# Side-chain changes in a nanobody against an archaeal ACT domain-containing protein

The starting design is a 120-residue nanobody (VHH) that sets its three binding loops, CDR1 to CDR3, against helices and a strand of an ACT domain-containing protein from Archaea.

Target sequence: MGMVESYRATIEWVGPAKLGTILLSAASRPGCSANLIETGGEVRLIVTIEDESIQSLRDTVDDLMVALADIEENDQ

Starting design: QLQLQESGPGLVKPSETLSLTCTVSGGSINLSFYYWGWIRQPPGKGLEWIGHISSAEGTEYNPSLENRVTISVDTSKNQFSLKLSSVTAADTAVYYCARGRRRNSLLEHRGQGTLVTVSS

Nothing here is measured: all structures and binding effects are computational predictions. Residues are numbered sequentially along each chain, without an antibody numbering scheme.

In the binder's CDR1, Phe33 sits in a largely nonpolar pocket between the target's strand and helices, while Tyr34 and Tyr35 hydrogen-bond to target Glu73 and Asp62, respectively. CDR2 lies beside the strand. From CDR3, Arg99, Arg101, Arg102 and Arg103 form salt bridges along an acidic helical surface. Each design is made from the best one so far, called the template, and compared with it.

## 1. Phe33 to His and Ser54 to Tyr

Binder Phe33 packs against target Ile11, Trp13, Leu23, Met65, Leu68, Ala69 and Glu72, which make up the pocket. Binder Ser54, in CDR2, only grazes target Met65. Bearing His33 and Tyr54, the binder is predicted to bind less strongly, and the template stays.

No reliable pose emerges. Histidine may be too polar for the pocket, or tyrosine too bulky for its site, but the effects cannot be separated.

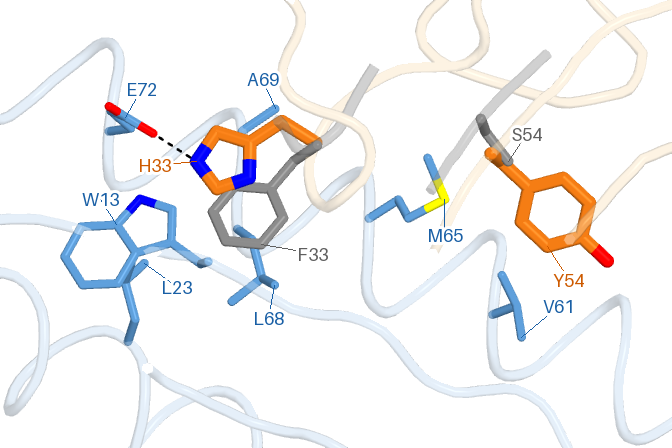
Phe33 to His and Ser54 to Tyr near target Trp13, Val61 and Met65, with old side chains gray, new ones orange and target residues blue. Here and below, any dashes link polar atoms that lie close in one sampled model; some don't hold up in repeat predictions, and the text doesn't count them.

## 2. Phe33 to Trp

The binder's phenyl ring, which spans the gap from target Ile11 to Leu68, becomes a larger indole. With the template as the baseline, Phe33 to Trp lowers predicted affinity and is not kept.

The complex cannot be modelled with confidence. Tryptophan is still aromatic, so its size or shape is the likely difficulty.

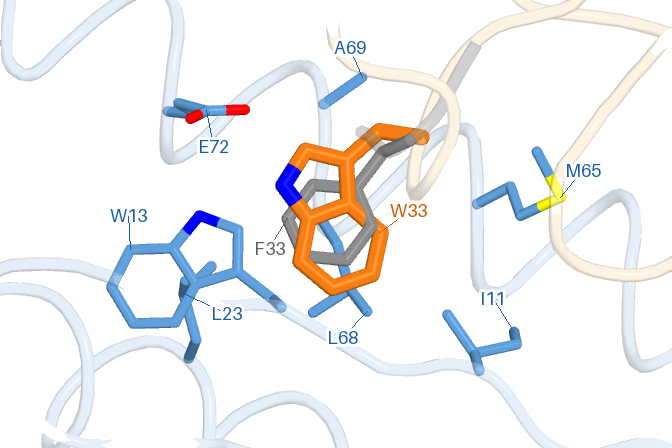
Phe33 to Trp among target Ile11, Trp13, Leu23 and Leu68.

## 3. Phe33 to Val and Ala56 to Gln

This design alters the binder's pocket residue together with its Ala56, which rests on target Ile11 and Met65. For this binder, the pair is predicted to hinder binding, and neither change is retained.

The new contacts are uncertain. Valine could leave the pocket partly empty, while glutamine puts a long polar group where a methyl met nonpolar neighbours. Either could be responsible.

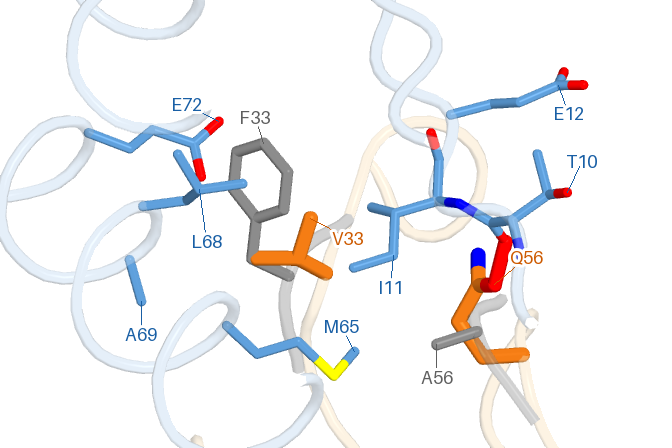
Phe33 to Val and Ala56 to Gln, with target Ile11, Met65 and Leu68.

## 4. Arg101 to Thr

Binder Arg101 forms salt bridges with target Asp70 and Glu73 and a hydrogen bond to the backbone of target Val66. For the Thr101 variant, computed affinity declines, so arginine stays.

The variant has no dependable placement on the target. Threonine is short and neutral, and presumably cannot replace a long cation that reaches carboxylates a helical turn apart.

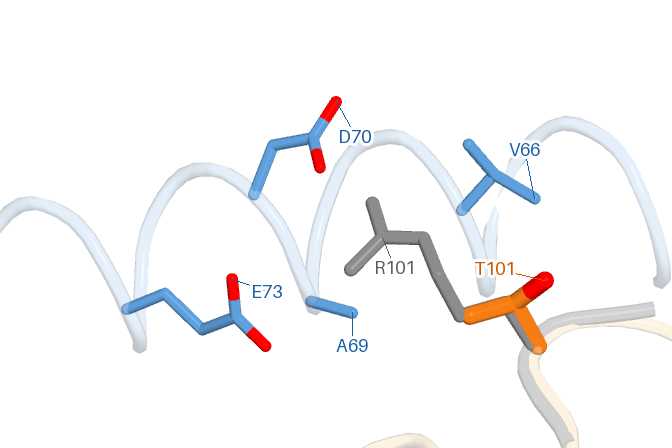
Arg101 to Thr beside target Val66, Asp70 and Glu73.

## 5. Phe33 to Asn

Consider replacing binder Phe33, which lies against target Leu23, Met65 and Leu68, with a small amide. The change is predicted to hurt binding severely and is discarded.

There is no trustworthy pose to inspect. An amide gives up hydrogen bonds to water when buried, and this pocket probably offers little in return, while most of the ring's packing would also be lost.

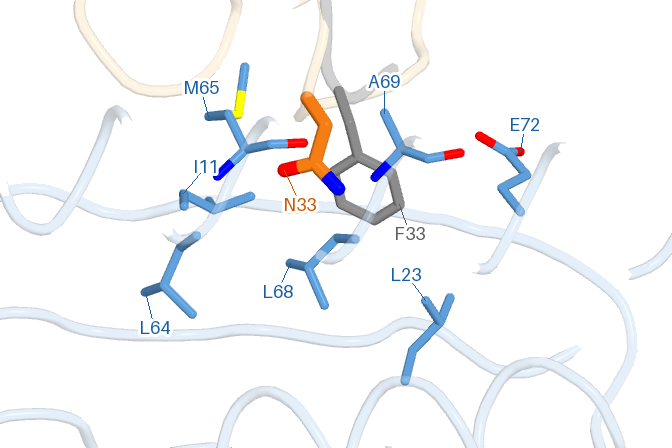
Phe33 to Asn, laid onto the template's pose, with target Ile11, Leu23, Met65 and Leu68.

## 6. Phe33 to Ile

Isoleucine offers a branched hydrocarbon where the binder's ring meets target Ile11, Trp13 and the rest of the pocket. In the Ile33 variant, predicted recognition of the target is poorer, and the template is unchanged.

The binding geometry is unresolved, but hydrophobicity alone appears insufficient. A side chain that branches near the backbone may lack the reach and flat face of phenylalanine.

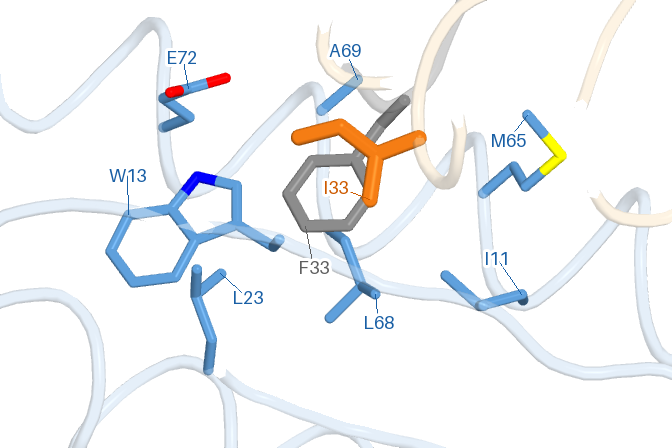
Phe33 to Ile among target Ile11, Trp13, Met65 and Leu68.

## 7. Phe33 to Met and Ser55 to Arg

Binder Phe33 occupies the pocket, whereas binder Ser55 only brushes Thr10 and Glu12 on the target's strand. Bearing Met33 and Arg55, the binder is expected to bind far less strongly. Both changes are dropped.

No convincing pose shows whether the arginine reaches target Glu12. Flexible methionine may be a poor substitute for a rigid ring, and arginine may crowd the strand, but neither is tested alone.

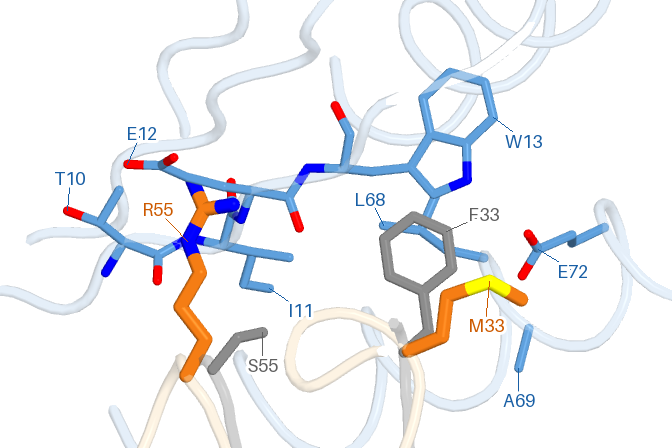
Phe33 to Met and Ser55 to Arg, laid onto the template's pose, near target Thr10, Glu12, Trp13 and Leu68.

## 8. Ser54 to Gly

This change removes the side chain of binder Ser54, which has only a glancing contact with target Met65. Relative to the template, it keeps predicted affinity at about baseline, and serine is retained.

Gly54 makes no persistent contact with the target, which suggests that the serine hydroxyl contributes little.

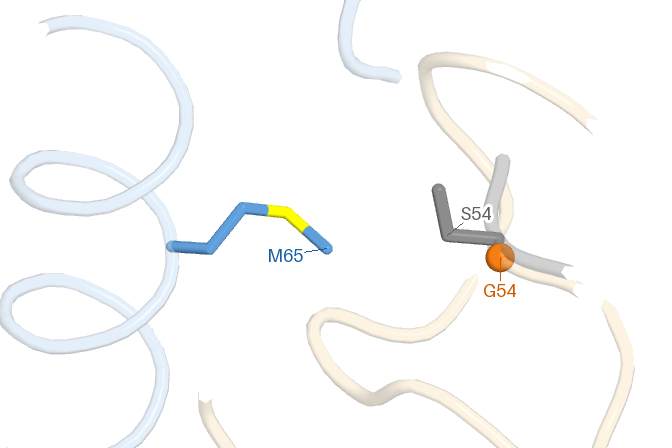
Ser54 to Gly beside target Met65.

## 9. Phe33 to Tyr

Tyrosine adds a hydroxyl to the binder ring that sits among target Trp13, Leu23 and Leu68. For this binder, Phe33 to Tyr is predicted to hinder binding greatly, so phenylalanine remains.

Without a reliable pose, the reason must be inferred. The ring's tip probably points into a snug nonpolar space, where a hydroxyl would find neither room nor a hydrogen-bond partner.

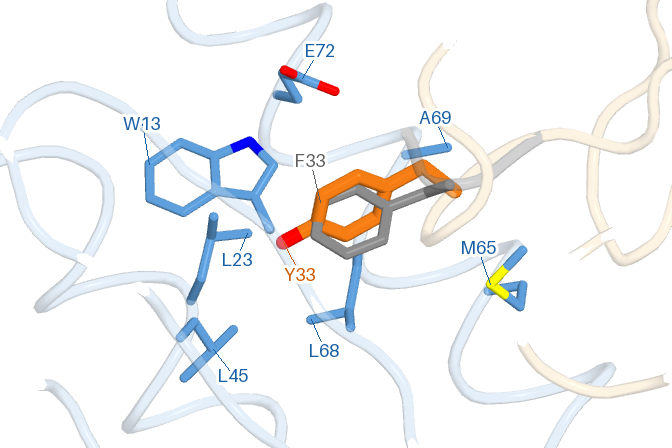
Phe33 to Tyr, laid onto the template's pose, with target Trp13, Leu23, Leu45 and Leu68.

## 10. Leu107 to Gly

Binder Leu107 lies in CDR3 and has no lasting contact with the target. For the Gly107 variant, predicted affinity improves, and this design becomes the template.

Glycine makes no steady contact either, so the contacts do not explain the gain. One possibility is that its backbone freedom helps CDR3 settle against the target.

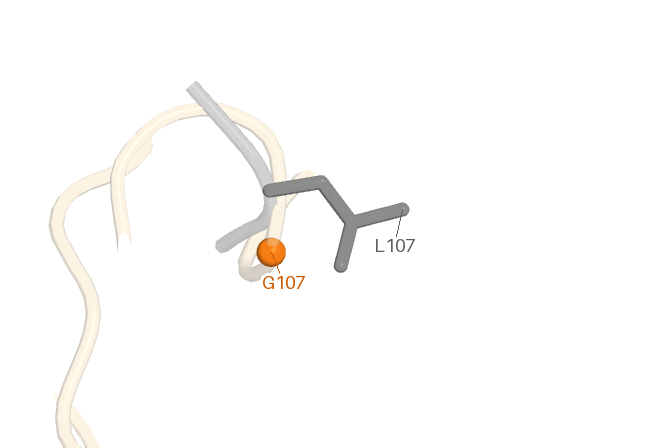
Leu107 to Gly, with no target residue near enough to be drawn.

## 11. Leu31 to Gln and Ala56 to Asn

In the new template, binder Leu31 lies against target Glu12, Trp13 and Val14, and binder Ala56 lightly touches target Ala9, Thr10, Ile11 and Val61. Consider placing amides at both positions. The pair is predicted to hurt binding badly and is set aside.

The binder cannot be placed with confidence. Both changes put polar groups against partly nonpolar surface, where shedding water may be costly, though their separate shares are unknown.

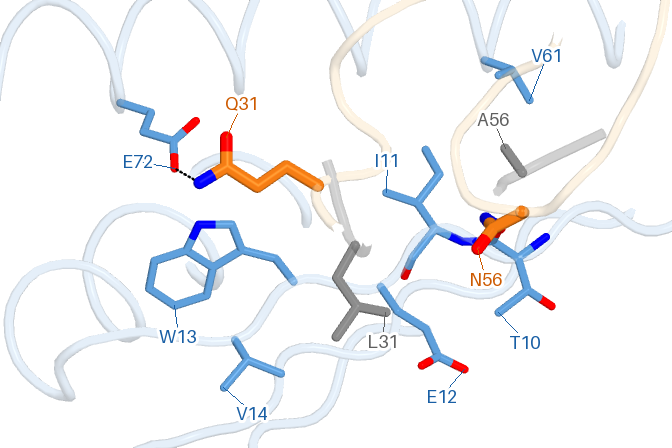
Leu31 to Gln and Ala56 to Asn near target Ile11, Glu12, Trp13 and Val14.

## 12. Phe33 to Leu

Binder Phe33, still touching the whole pocket, gives way to a smaller nonpolar side chain. In the Leu33 variant, computed recognition of the target is poorer, and the change is not carried forward.

Leucine keeps the packing with target Trp13, Leu68 and Ala69 but loses it with Ile11, Leu23, Met65 and Glu72. It seems to suit the pocket's chemistry while filling too little of it.

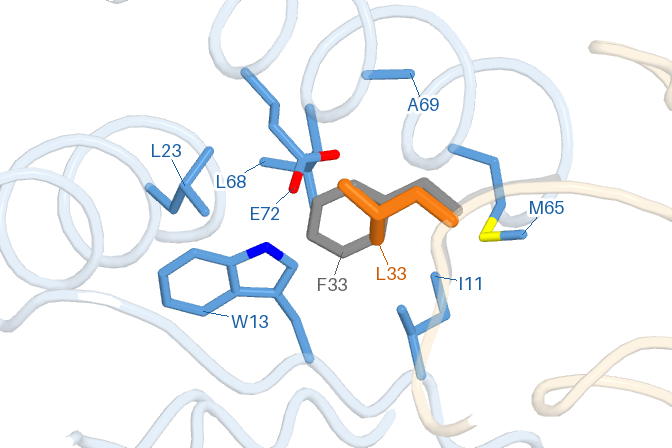
Phe33 to Leu among target Ile11, Trp13, Leu23, Leu68 and Ala69.

## 13. Ser54 to Asp and Arg102 to Thr

Binder Ser54 skims target Met65, while binder Arg102 forms a salt bridge with target Asp63 and leans on Val66. Bearing Asp54 and Thr102, the binder is predicted to bind much less strongly, so the template stands.

No dependable pose results. Together the changes make the binder more negative opposite an acidic surface, which may be unfavorable. The pair does not establish that Arg102 itself is needed.

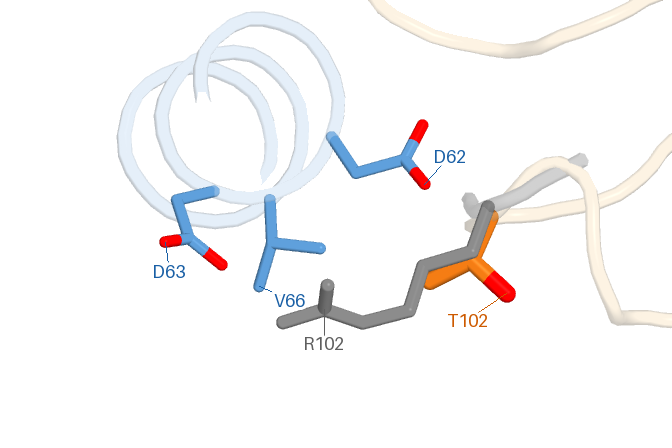
Arg102 to Thr beside target Asp62, Asp63 and Val66.

## 14. Phe33 to Arg

A positive charge replaces the binder ring, whose neighbours include target Glu72 as well as Ile11, Leu23 and Leu68. With the template as the baseline, Phe33 to Arg sharply lowers predicted affinity and is rejected.

The arginine's contacts cannot be assigned. Any attraction to target Glu72 is probably outweighed by the cost of bringing a charge into nonpolar surroundings.

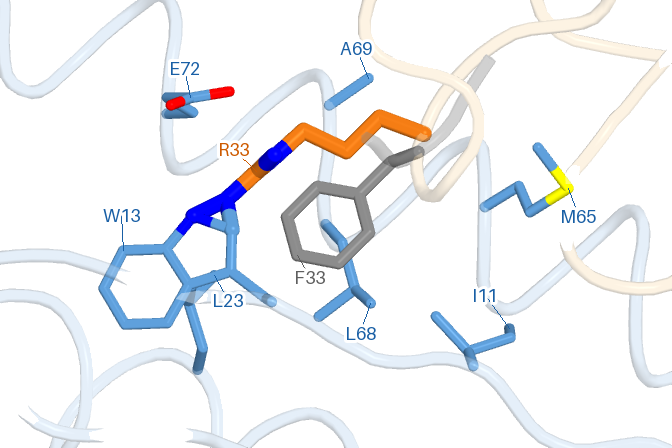
Phe33 to Arg among target Ile11, Leu23, Leu68 and Glu72.

## 15. Arg102 to Gly

This change removes the binder side chain that pairs with target Asp63 and rests on Val66. For this binder, Arg102 to Gly is predicted to help binding, and it joins Gly107 in the template.

Gly102 only grazes target Asp62 and Val66, but neighbouring binder Arg103 gains packing against Asp62. Glycine may let the loop seat that arginine better, repaying the lost salt bridge. The loss in design 13 may therefore reflect Asp54, or threonine's more restricted backbone, more than the missing arginine.

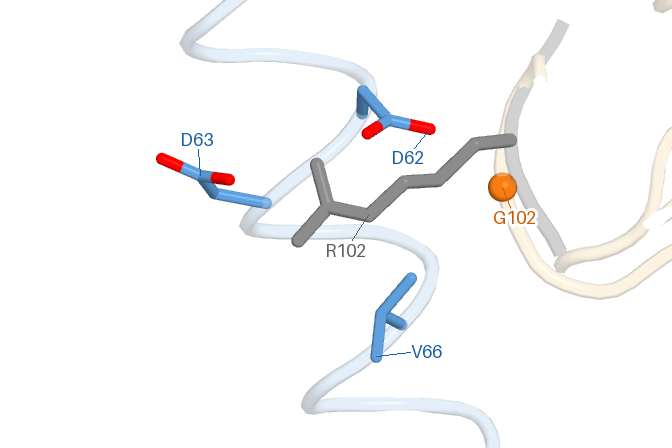
Arg102 to Gly beside target Asp62, Asp63 and Val66.

## 16. Leu31 to Asp and Arg101 to Ser

Binder Leu31 now packs against target Glu12 and Val14, and binder Arg101 bridges target Asp70 and Glu73. For the variant with Asp31 and Ser101, computed affinity declines steeply, and neither change is kept.

The pose is uncertain. Serine cannot form the salt bridges, consistent with the result for threonine in design 4, and aspartate may add repulsion near target Glu12.

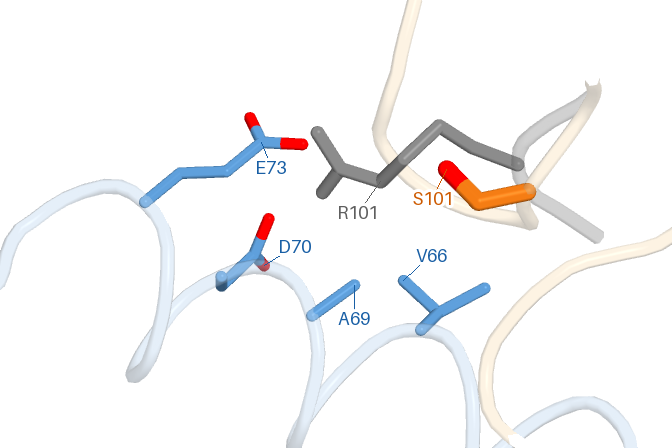
Arg101 to Ser, laid onto the template's pose, with target Val66, Asp70 and Glu73.

## 17. Ala56 to Val and Glu57 to Phe

Binder Ala56 makes only light contact with target Ala9, Thr10, Ile11, Val61 and Met65, while binder Glu57 lies against target Arg58 and Val61. Consider larger nonpolar side chains at both positions. Together they are predicted to help binding, and both enter the template.

Val56 packs against target Ile11, and Phe57 against target Arg58 and Val61. Elsewhere, binder Asn30 gains a hydrogen bond to target Glu72, binder Ser32 gains one to the backbone of target Glu12, and binder Glu60 forms a salt bridge with target Arg58. Binder Leu31 loses its packing with target Glu12 and Val14, as does Phe33 with target Met65. Fuller nonpolar packing and a small shift of the binder plausibly explain the gain, but neither change can be credited alone.

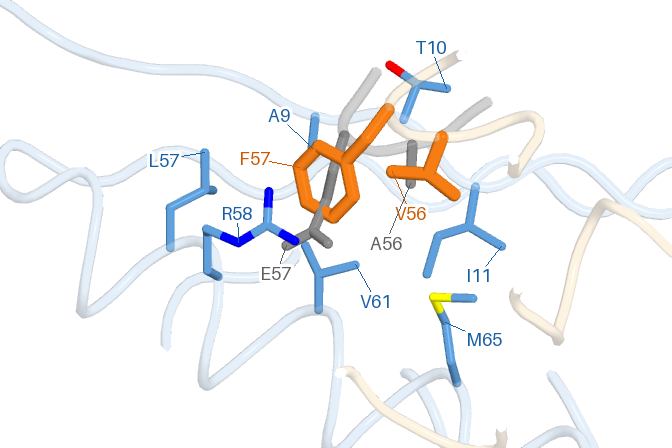
Binder Ala56 to Val and Glu57 to Phe, with target Ile11, Arg58, Val61 and Met65.

## The resulting binder

Design 17 is the best overall. It carries Ala56 to Val, Glu57 to Phe, Arg102 to Gly and Leu107 to Gly. Its interface is modelled with confidence, and it is predicted to bind far better than the starting design.

Final sequence: QLQLQESGPGLVKPSETLSLTCTVSGGSINLSFYYWGWIRQPPGKGLEWIGHISSVFGTEYNPSLENRVTISVDTSKNQFSLKLSSVTAADTAVYYCARGRGRNSLGEHRGQGTLVTVSS

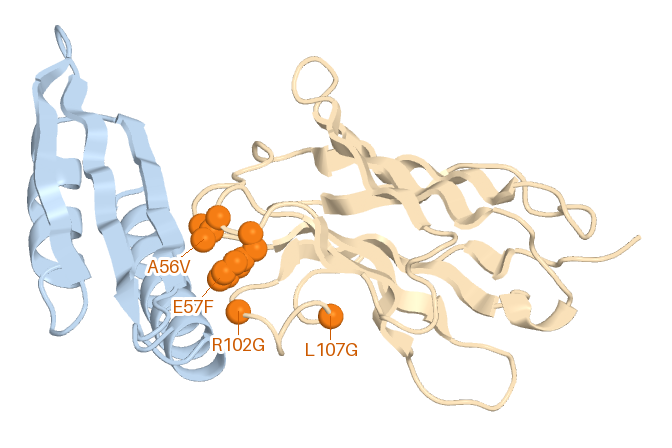
The whole final complex, with the target pale blue, the binder pale orange and the side chains that differ from the start as orange spheres.

## What this target wants from a binder

The predictions favor phenylalanine at binder position 33, in the pocket lined by target Ile11, Trp13, Leu23 and Leu68. Every design that replaces it fares worse. Among single changes, Trp, Ile and Leu are unfavorable, and Asn, Tyr and Arg much more so, suggesting a need for a flat, nonpolar ring of just this size.

Along the acidic helix, they favor long positive side chains: binder Arg101 at target Asp70 and Glu73, Arg99 at target Glu73, and Arg103 at target Asp59 and Asp62, supported by hydrogen bonds from binder Tyr34 and Tyr35. Of these, only Arg101 is tested by a change. Not every salt bridge is needed, since glycine is preferred to arginine at binder position 102, as it is to leucine at 107.

In CDR2, they favor the nonpolar pair Val56 and Phe57 against target Ile11, Arg58 and Val61, with binder Glu60 pairing with Arg58. Binder position 54 accepts serine or glycine. On the weaker evidence of paired changes, it is best to avoid polar replacements at binder positions 31 and 56, and bulky or charged ones at 54 and 55. The changes that the predictions most clearly disfavor are replacing Phe33 and shortening Arg101 to a neutral residue.